The target was a halobacterial output domain-containing protein from Haladaptatus, possibly just one domain of it: MTSGDQFEPSTKTVNSLAIVEAVANREGVPALQLQPPLYEAVDPDALDTLLTTERSVSQSPITIQFEYAGYRIIVDSDDEFRIE

The starting binder was a nanobody of 114 residues: QVQLQESGGGLVQAGGSLRLSCAASGSISESGRMGWYRQAPGKQREFVAISLGKMMIYAGSVKGRFTISRDNAKNTVYLQMNSLEPEDTAVYYCNVLQDGVDYWGQGTQVTVSA

Backbone model:
């Protein structure tokens, strides 16, 4: 199960795929049919790199925000994201 | 070469708001990185917020209180600072990363009194 929800800490990381799956679930569509594609909002590789770097560095936490598919996506340093 | 001019700093009571502006001279890529750092006396310069494409990235300490925004037509980046705390007191620096080169402004003082 690698949908967009976190259940256990430490073993699941937020990434661009998880975000797309969570938004698709809210839209009631399969992820492959979700429009618009994520790359029209943000660079998915850049997002995944930022998320990987944040978790690998013992620095102050960061928050990432962007708009996607009519939602505001907020990613916190605690391996969680919110869709508002 | 890019030159950066910050404005909007000043003295404000705790709980107050300020809006910082940074205007860039020269050509800035719309996909380039613009942002804000700050330095309190005796401390290292620290990250506050950056705009990278359509992503806005914030330090955890300013989450929910500060909002970065960007006007590419005016080559200007803004930092809206709400719910200011004395710990936000610092010189705030505008930063642009373009073509592998960091450009820095001269800084604008923000002082938050208790």
């Amino acid at each position: 199960m690698t949908s967009g929800d976190q259940f256990e800490p430490s073993t699941k990381t937020v990434n661009s795929l998880a975000i797309v799956e969570a938004v698709a679930n809210r839209e009631g569509v399969p992820a492959l049919q979700l429009q618009p594609p994520l790359y029209e909002a943000v660079d998915p590789d850049a997002l995944d790199t930022l998320l990987t770097t944040e978790r690998s560095v013992s620095q102050s936490p960061i928050t990432i925000q962007f708009e996607y598919a009519g939602y505001r996506i907020i990613v916190d340093s605690d391996d969680e994201f919110r869709i508002e | 070469q890019v030159q950066l001019q910050e404005s909007g700093g000043g003295l404000v009571q705790a709980g107050g708001s300020l809006r910082l502006s940074c205007a860039a001279s020269g050509s800035i890529s719309e996909s380039g990185r613009m942002g804000w750092y700050r330095q309190a006396p005796g401390k290292q310069r620290e990250f506050v917020a950056i705009s990278l494409g359509k992503m806005m990235i914030y330090a955890g300490s300013v989450k929910g209180r500060f909002t970065i925004s960007r006007d590419n037509a005016k080559n200007t980046v803004y930092l809206q600072m709400n719910s200011l705390e004395p710990e936000d007191t610092a010189v705030y620096y505008c930063n642009v990363l373009q073509d592998g080169v960091d450009y820095w402004g001269q800084g604008t003082q923000v002082t938050v009194s208790a």

The site combined a hydrophobic patch, formed by target V42 and the helical A46, L47 and L50, with a strand running from I62 to F66. The nanobody's CDR2 lay along that strand, its M56 and Y58 making backbone hydrogen bonds to target Q65 and T63, while its M55 and I57 rested against nonpolar side chains. From the framework, F47 contacted target I62, G60 bonded to the backbone of target P61, and K63 formed a salt bridge with target D76.

All structures and binding outcomes here were computed, and none was measured. Numbering is sequential along each chain and follows no antibody scheme. Each mutant was made from the best binder so far, the incumbent, and compared with it.

The first mutant was K54G+I57P+Y58F. Binder K54 had bonded to the backbone of target E40 and leaned on A41, I57 had contacted target L50, I62 and I64, and Y58 had paired with target T63. As a result of these changes, predicted affinity fell sharply. No reliable pose emerged. Proline lacks a backbone NH and suits strands poorly, making it a plausible cause, although the changes were not separated.

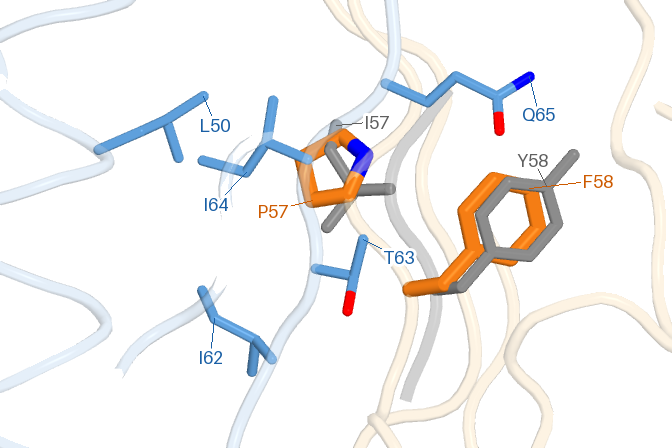
Close-up of I57P and Y58F, with old side chains in gray, new ones in orange, and target L50, I62, T63, I64 and Q65 in blue. Dashes in these pictures mark polar contacts in a single prediction; some don't hold up in repeat predictions, and the text doesn't count them.

I57L+Y58R+A59F altered the same two strand positions along with A59, which had only grazed target P61. Against the target, this form was predicted to perform far worse than the incumbent. It could not be placed with confidence, so no contacts showed whether the altered branching, the charge or the added bulk was responsible.

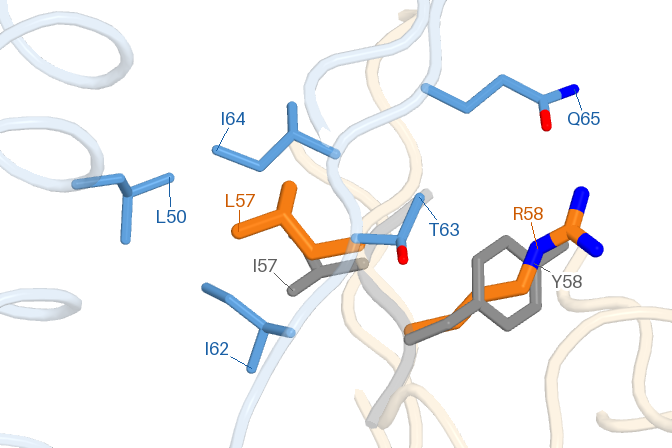
I57L and Y58R beside target L50 and the strand from I62 to Q65.

L52I+I57V+Y58F made conservative substitutions at binder L52, at the fringe of target L50, and again at I57 and Y58 along the target strand. What the combination did, basically, was boost predicted binding, and it became the incumbent. Binder V57 kept target I62 and I64 but gave up L50, while F58 retained the backbone bond and settled against target Q65. Framework F47 also gained contact with target V57 and S58. A closer fit along the strand may explain the gain, though no single change could be credited.

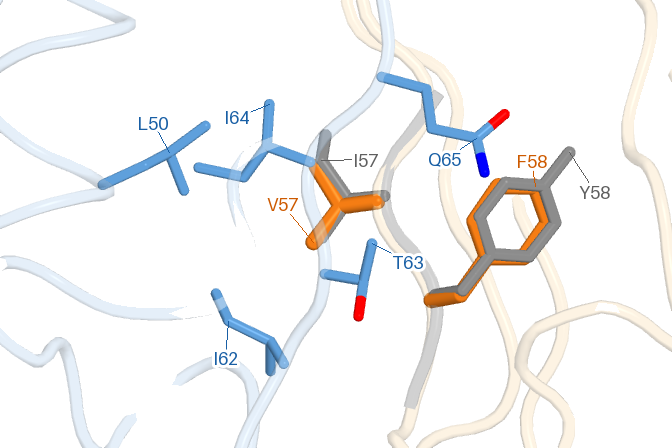
I57V and Y58F with target L50, I62, T63, I64 and Q65.

V57Y put an aromatic ring where the binder's valine had nestled against target I62 and I64. As a result, modelled affinity dropped steeply. No dependable pose was found, which suggested that this space was too tight for tyrosine or inhospitable to its hydroxyl.

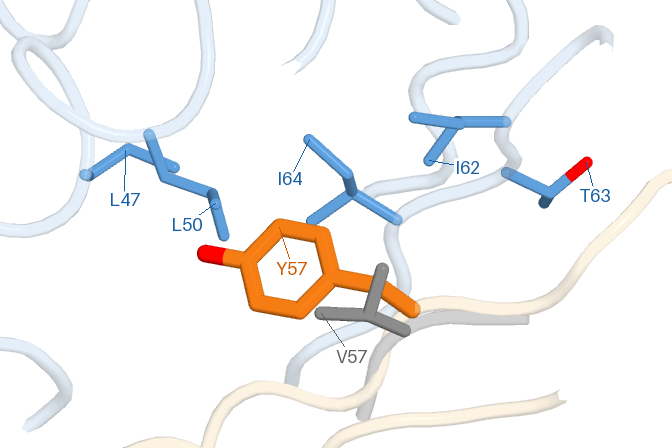
V57Y among target L47, L50, I62, T63 and I64.

I52V+M55I+V57I changed the binder's peripheral I52, its strand-facing V57, and M55, which had reached target V42, A46, L47, L50, I64 and F66. This form performed worse than the incumbent in the prediction. Binder I57 recovered target L50, but V52 had no stable contact and I55 kept only target V42, L47 and L50. The contacts recently gained by binder F47 and F58 also disappeared. Short, branched isoleucine probably could not fill the pocket as flexible methionine had.

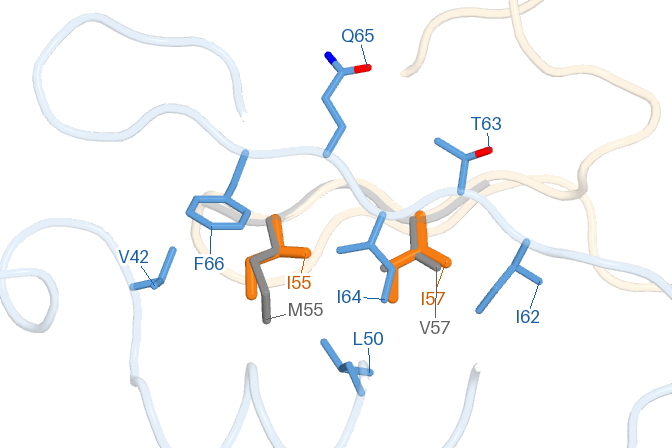
M55I and V57I with target V42, L50 and the strand from I62 to F66.

F58W enlarged the binder residue that had paired with target T63 and rested on Q65. What it did was leave computed binding about where it was, so F58 stayed. Tryptophan preserved both interactions and added side-chain contact with target T63, but extra surface here apparently counted for little.

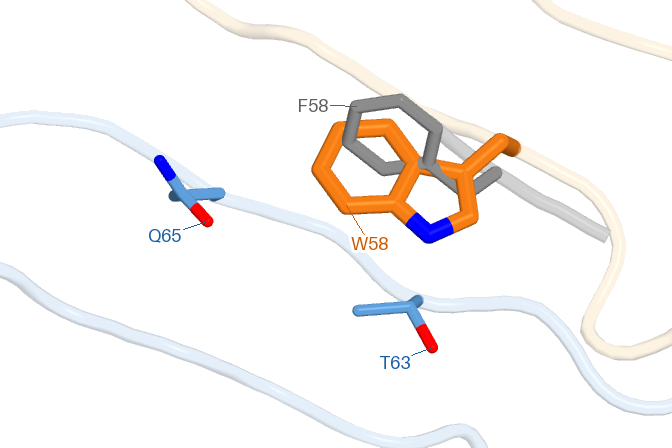
F58W next to target T63 and Q65.

M55Y+V57F+F58Y placed rings at the binder's pocket-filling M55 and at V57, the partner of target I62 and I64, and restored a hydroxyl beside target Q65. As a result, expected affinity decreased greatly. The mutant had no trustworthy pose. Crowding at positions 55 and 57 seemed likelier than trouble at 58, where the starting binder had accommodated tyrosine.

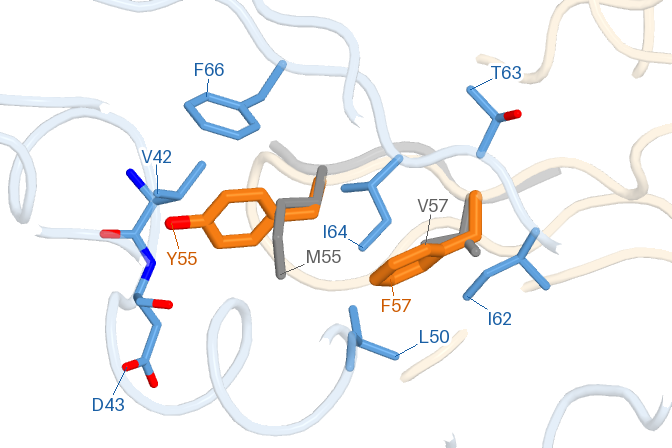
M55Y and V57F laid onto the earlier design's pose, with target V42, D43, L50, I62, T63, I64 and F66.

I52W replaced a binder residue that had merely brushed target L50. Against the target, the I52W form was predicted to outperform the incumbent, and it was carried forward. The indole lay against target A46 and L50, and binder K54 picked up contact with target A41. The broad ring evidently covered a nonpolar helix surface that isoleucine had scarcely reached.

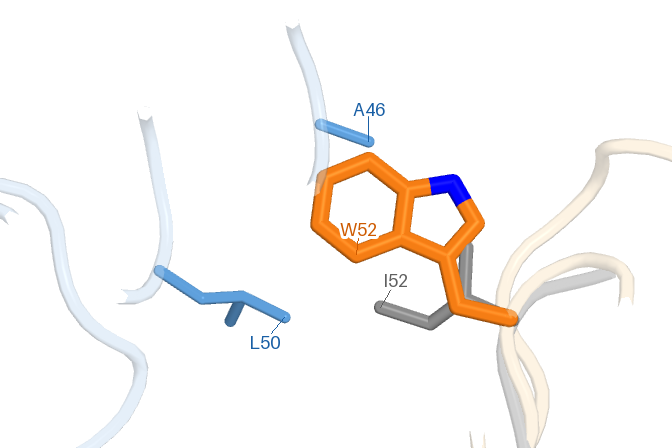
I52W beside target A46 and L50.

K54R+V57I+F58L changed the binder's partners for target E40 and A41, for I62 and I64, and for T63 and Q65, respectively. Its effect was to reduce modelled binding. R54 reproduced the lysine's contacts and I57 added target L50, while L58 kept its backbone bond but no longer rested on target Q65. That loss or a subtle misfit of isoleucine may have mattered, but the contacts did not settle it.

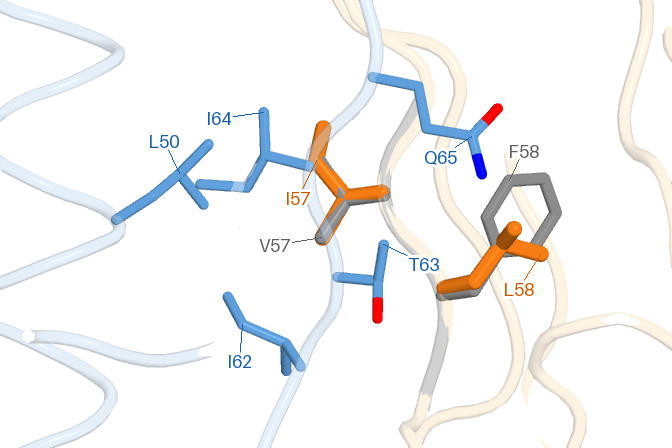
V57I and F58L with target L50, I62, T63, I64 and Q65.

A59L lengthened a binder side chain at the edge of target P61. As a result, predicted affinity decreased. Leucine only skimmed target S60 and P61, so it may have added hydrophobic surface with nowhere to bury it.

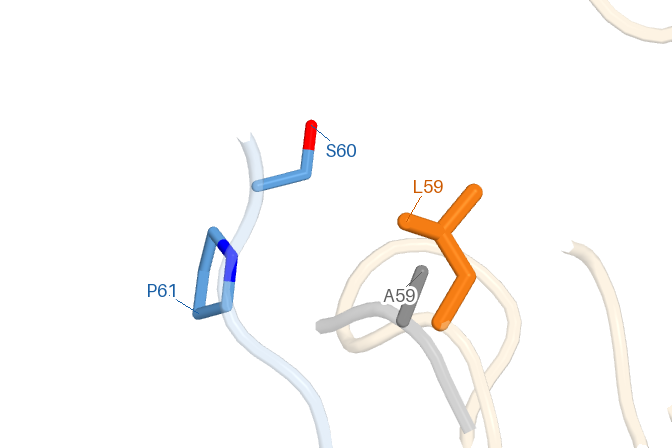
A59L near target S60 and P61.

R33S+I50L+F58Y extended into CDR1. Binder R33 had grazed target V57, binder I50 had grazed target L50 and V57, and F58 had lain along target T63 and Q65. This form was computed to bind less well than the incumbent. Y58 kept the existing contacts, S33 had no lasting ones, and the new leucine brushed only target V57. Such small differences did not clearly explain the decline.

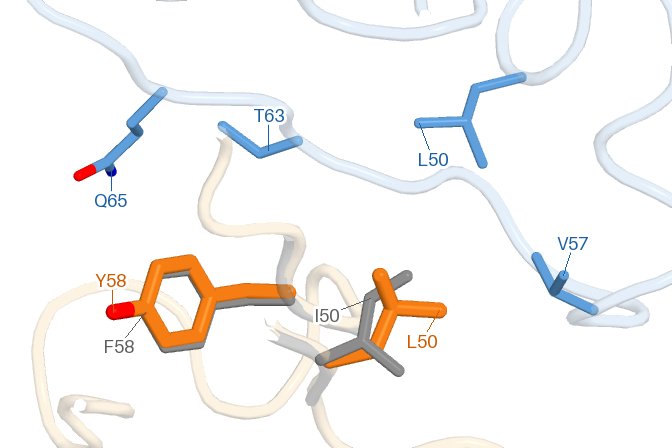
Binder changes F58Y and I50L with target L50, V57, T63 and Q65.

M56L exchanged a binder residue whose backbone had bonded to target Q65. What this did, basically, was leave predicted binding much as it was, and M56 was retained. Leucine made the same bond, as would be expected if this position contributed mainly through its main chain.

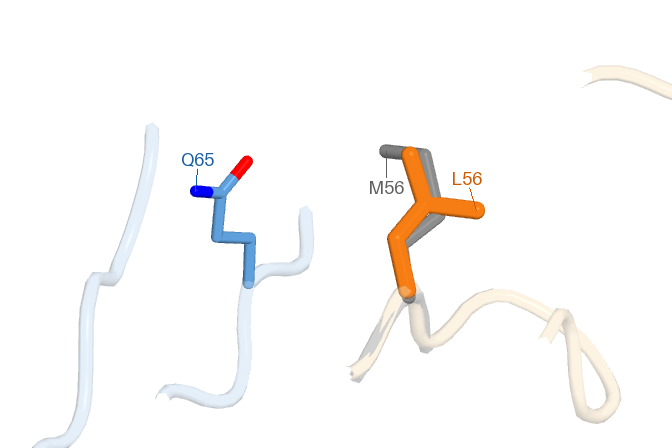
M56L opposite target Q65.

W52F shrank the binder ring covering target A46 and L50. As a result, computed affinity went down. Phenylalanine still touched both residues, so the difference probably lay in how fully it covered them: the same contact partners need not mean the same buried surface.

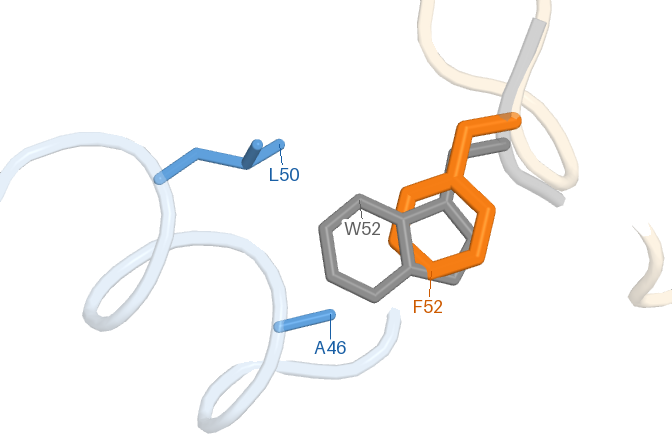
W52F beside target A46 and L50.

R33K+M56Y+V57P altered binder R33, near target V57, along with the two residues that had engaged target Q65, I62 and I64. Against the target, this form fared far worse than the incumbent in the model. No convincing pose remained. As in the first mutant, proline at binder position 57 may have distorted the paired strand, though again it had not been introduced alone.

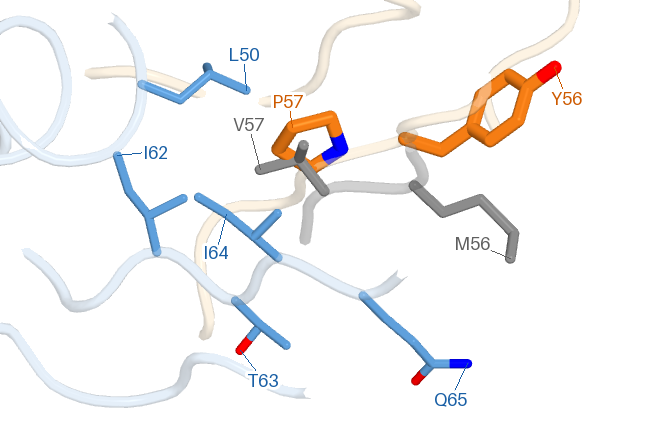
V57P and M56Y with target L50 and the strand from I62 to Q65.

K54G+F58M+A59L removed the side chain that had engaged target E40 and A41, replaced the ring on target Q65, and enlarged the alanine near target P61. Together the changes strengthened predicted binding, and this mutant became the incumbent. G54 and L59 made only glancing contacts, and M58 kept just the backbone bond to target T63. However, neighbouring binder G53 gained a backbone hydrogen bond with target D43. Glycine allows backbone angles that other residues disfavor, so G54 may have let the loop turn toward that partner. K54G and A59L had both appeared in losing mutants, a reminder to judge a change together with its background.

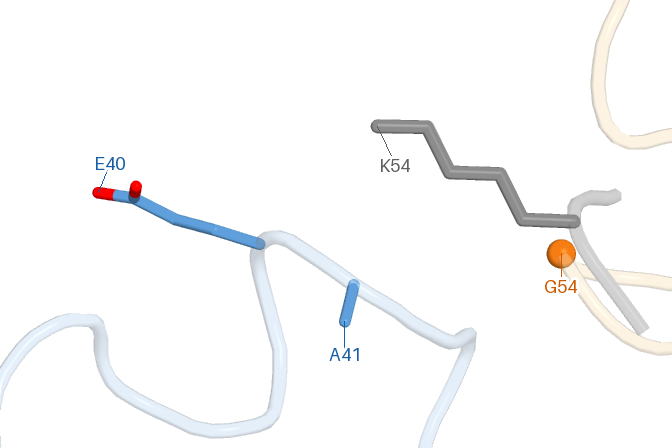
K54G beside target E40 and A41.

I50T+G53S+G54Y changed binder I50, at the margin of target V57, and both loop glycines: G53, bonded to target D43, and G54, lightly touching target A41, V42, Q65 and F66. As a result, expected affinity fell a long way. S53 lost the backbone bond, Y54 found only faint contacts, T50 had no persistent partner, and binder F47 came away from target V57 and S58. Side chains in the turn probably hindered its fit, though the polar threonine could also have contributed.

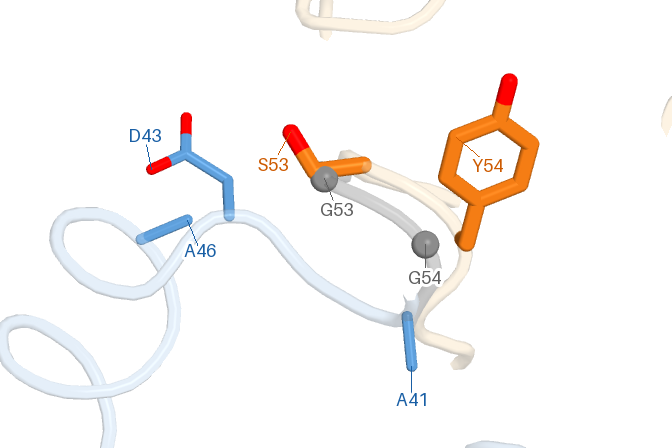
G54Y and G53S with target A41, D43 and A46.

G54K alone restored the original lysine where glycine had skirted target A41, V42, Q65 and F66. This form was predicted to perform far worse than the incumbent. Lysine only brushed target E40, A41, Q65 and F66, without regaining its old hydrogen bond. Binder F47 lost target V57 and S58, and W52 lost a contact with target T49 that the incumbent had. This reversion isolated G54 as important in this background, seemingly because it helped the wider interface seat itself.

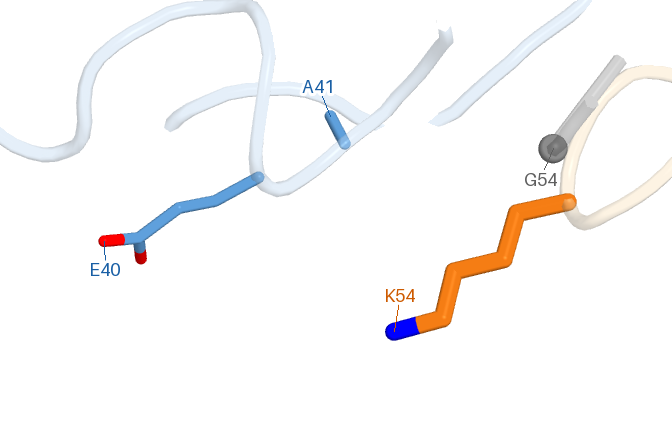
G54K beside target E40 and A41.

G53S+G54T+M58Y replaced the binder glycines near target A41 to D43 and the methionine paired with target T63. What it did was weaken modelled binding. Y58 kept the strand pairing and T54 bonded to the backbone of target A41, but S53 only grazed target D43. The new hydrogen bond apparently did not make up for the loss of the glycine turn's bond.

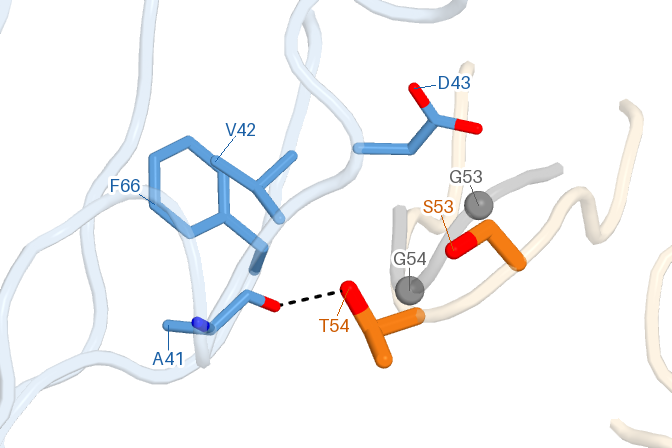
G54T and G53S with target A41, V42, D43 and F66.

I50F+G54A+L59R changed three lightly engaged binder residues, lying near target V57, near A41 and V42, and near S58, S60 and P61, respectively. As a result, predicted affinity decreased sharply. Binder F50 did reach target L50, and R59 formed a hydrogen bond with target S60, while A54 kept glycine's faint contacts. Yet binder G53 lost its bond to target D43, and W52 lost target T49. Even a methyl group at 54 may have disturbed the turn, although the larger side chains could also have shifted the binder.

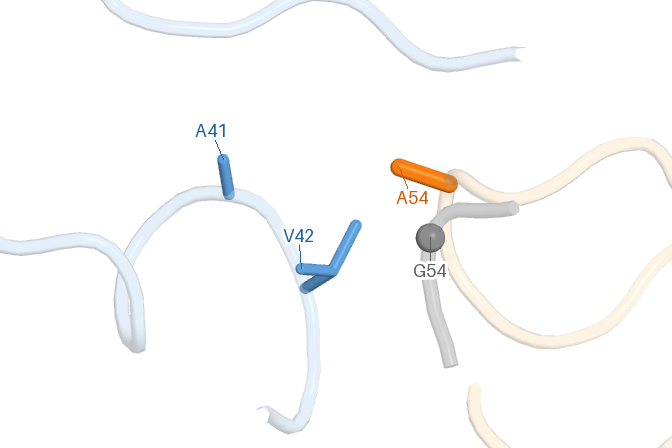
G54A next to target A41 and V42.

The best design overall was therefore the one produced by K54G+F58M+A59L. It differed from the start by L52W+K54G+I57V+Y58M+A59L and was predicted to bind far better, with a confidently modelled interface.

Its sequence was: QVQLQESGGGLVQAGGSLRLSCAASGSISESGRMGWYRQAPGKQREFVAISWGGMMVMLGSVKGRFTISRDNAKNTVYLQMNSLEPEDTAVYYCNVLQDGVDYWGQGTQVTVSA

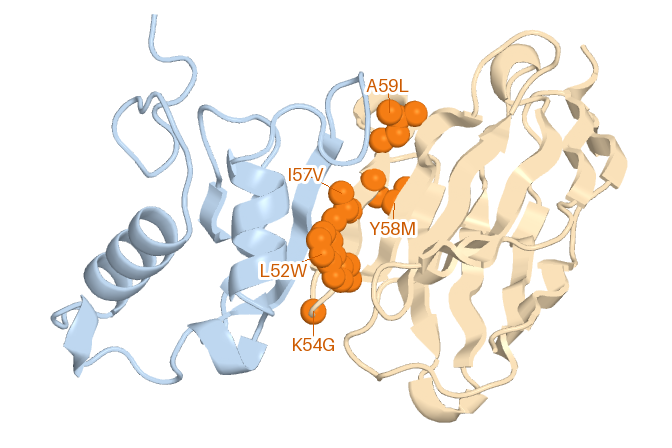
The whole final complex, with the target in pale blue, the binder in pale orange, and side chains that differ from the start as orange spheres.

Against this target, the predictions favored a binder that paired its backbone with the target strand while covering the adjacent hydrophobic patch. Binder positions 56, 58 and 60 supplied the bonds to target Q65, T63 and P61, with some side-chain freedom: leucine matched methionine at 56, and tryptophan matched phenylalanine at 58. The patch favored a long, flexible methionine at 55, a compact valine at 57, and a broad tryptophan at 52 over target A46, T49 and L50. Glycines at 53 and 54 went with the extra backbone bond to target D43. Framework F47 and K63 added nonpolar contact and a salt bridge, though neither was varied.

The predictions argued against tyrosine at binder position 57, lysine at 54 once the glycine turn was in place, and a smaller ring at 52. Less directly, because the evidence came from combined changes, they also discouraged proline or phenylalanine at 57, replacing M55, and any other side chain tried in the turn, even when the mutant gained a hydrogen bond elsewhere.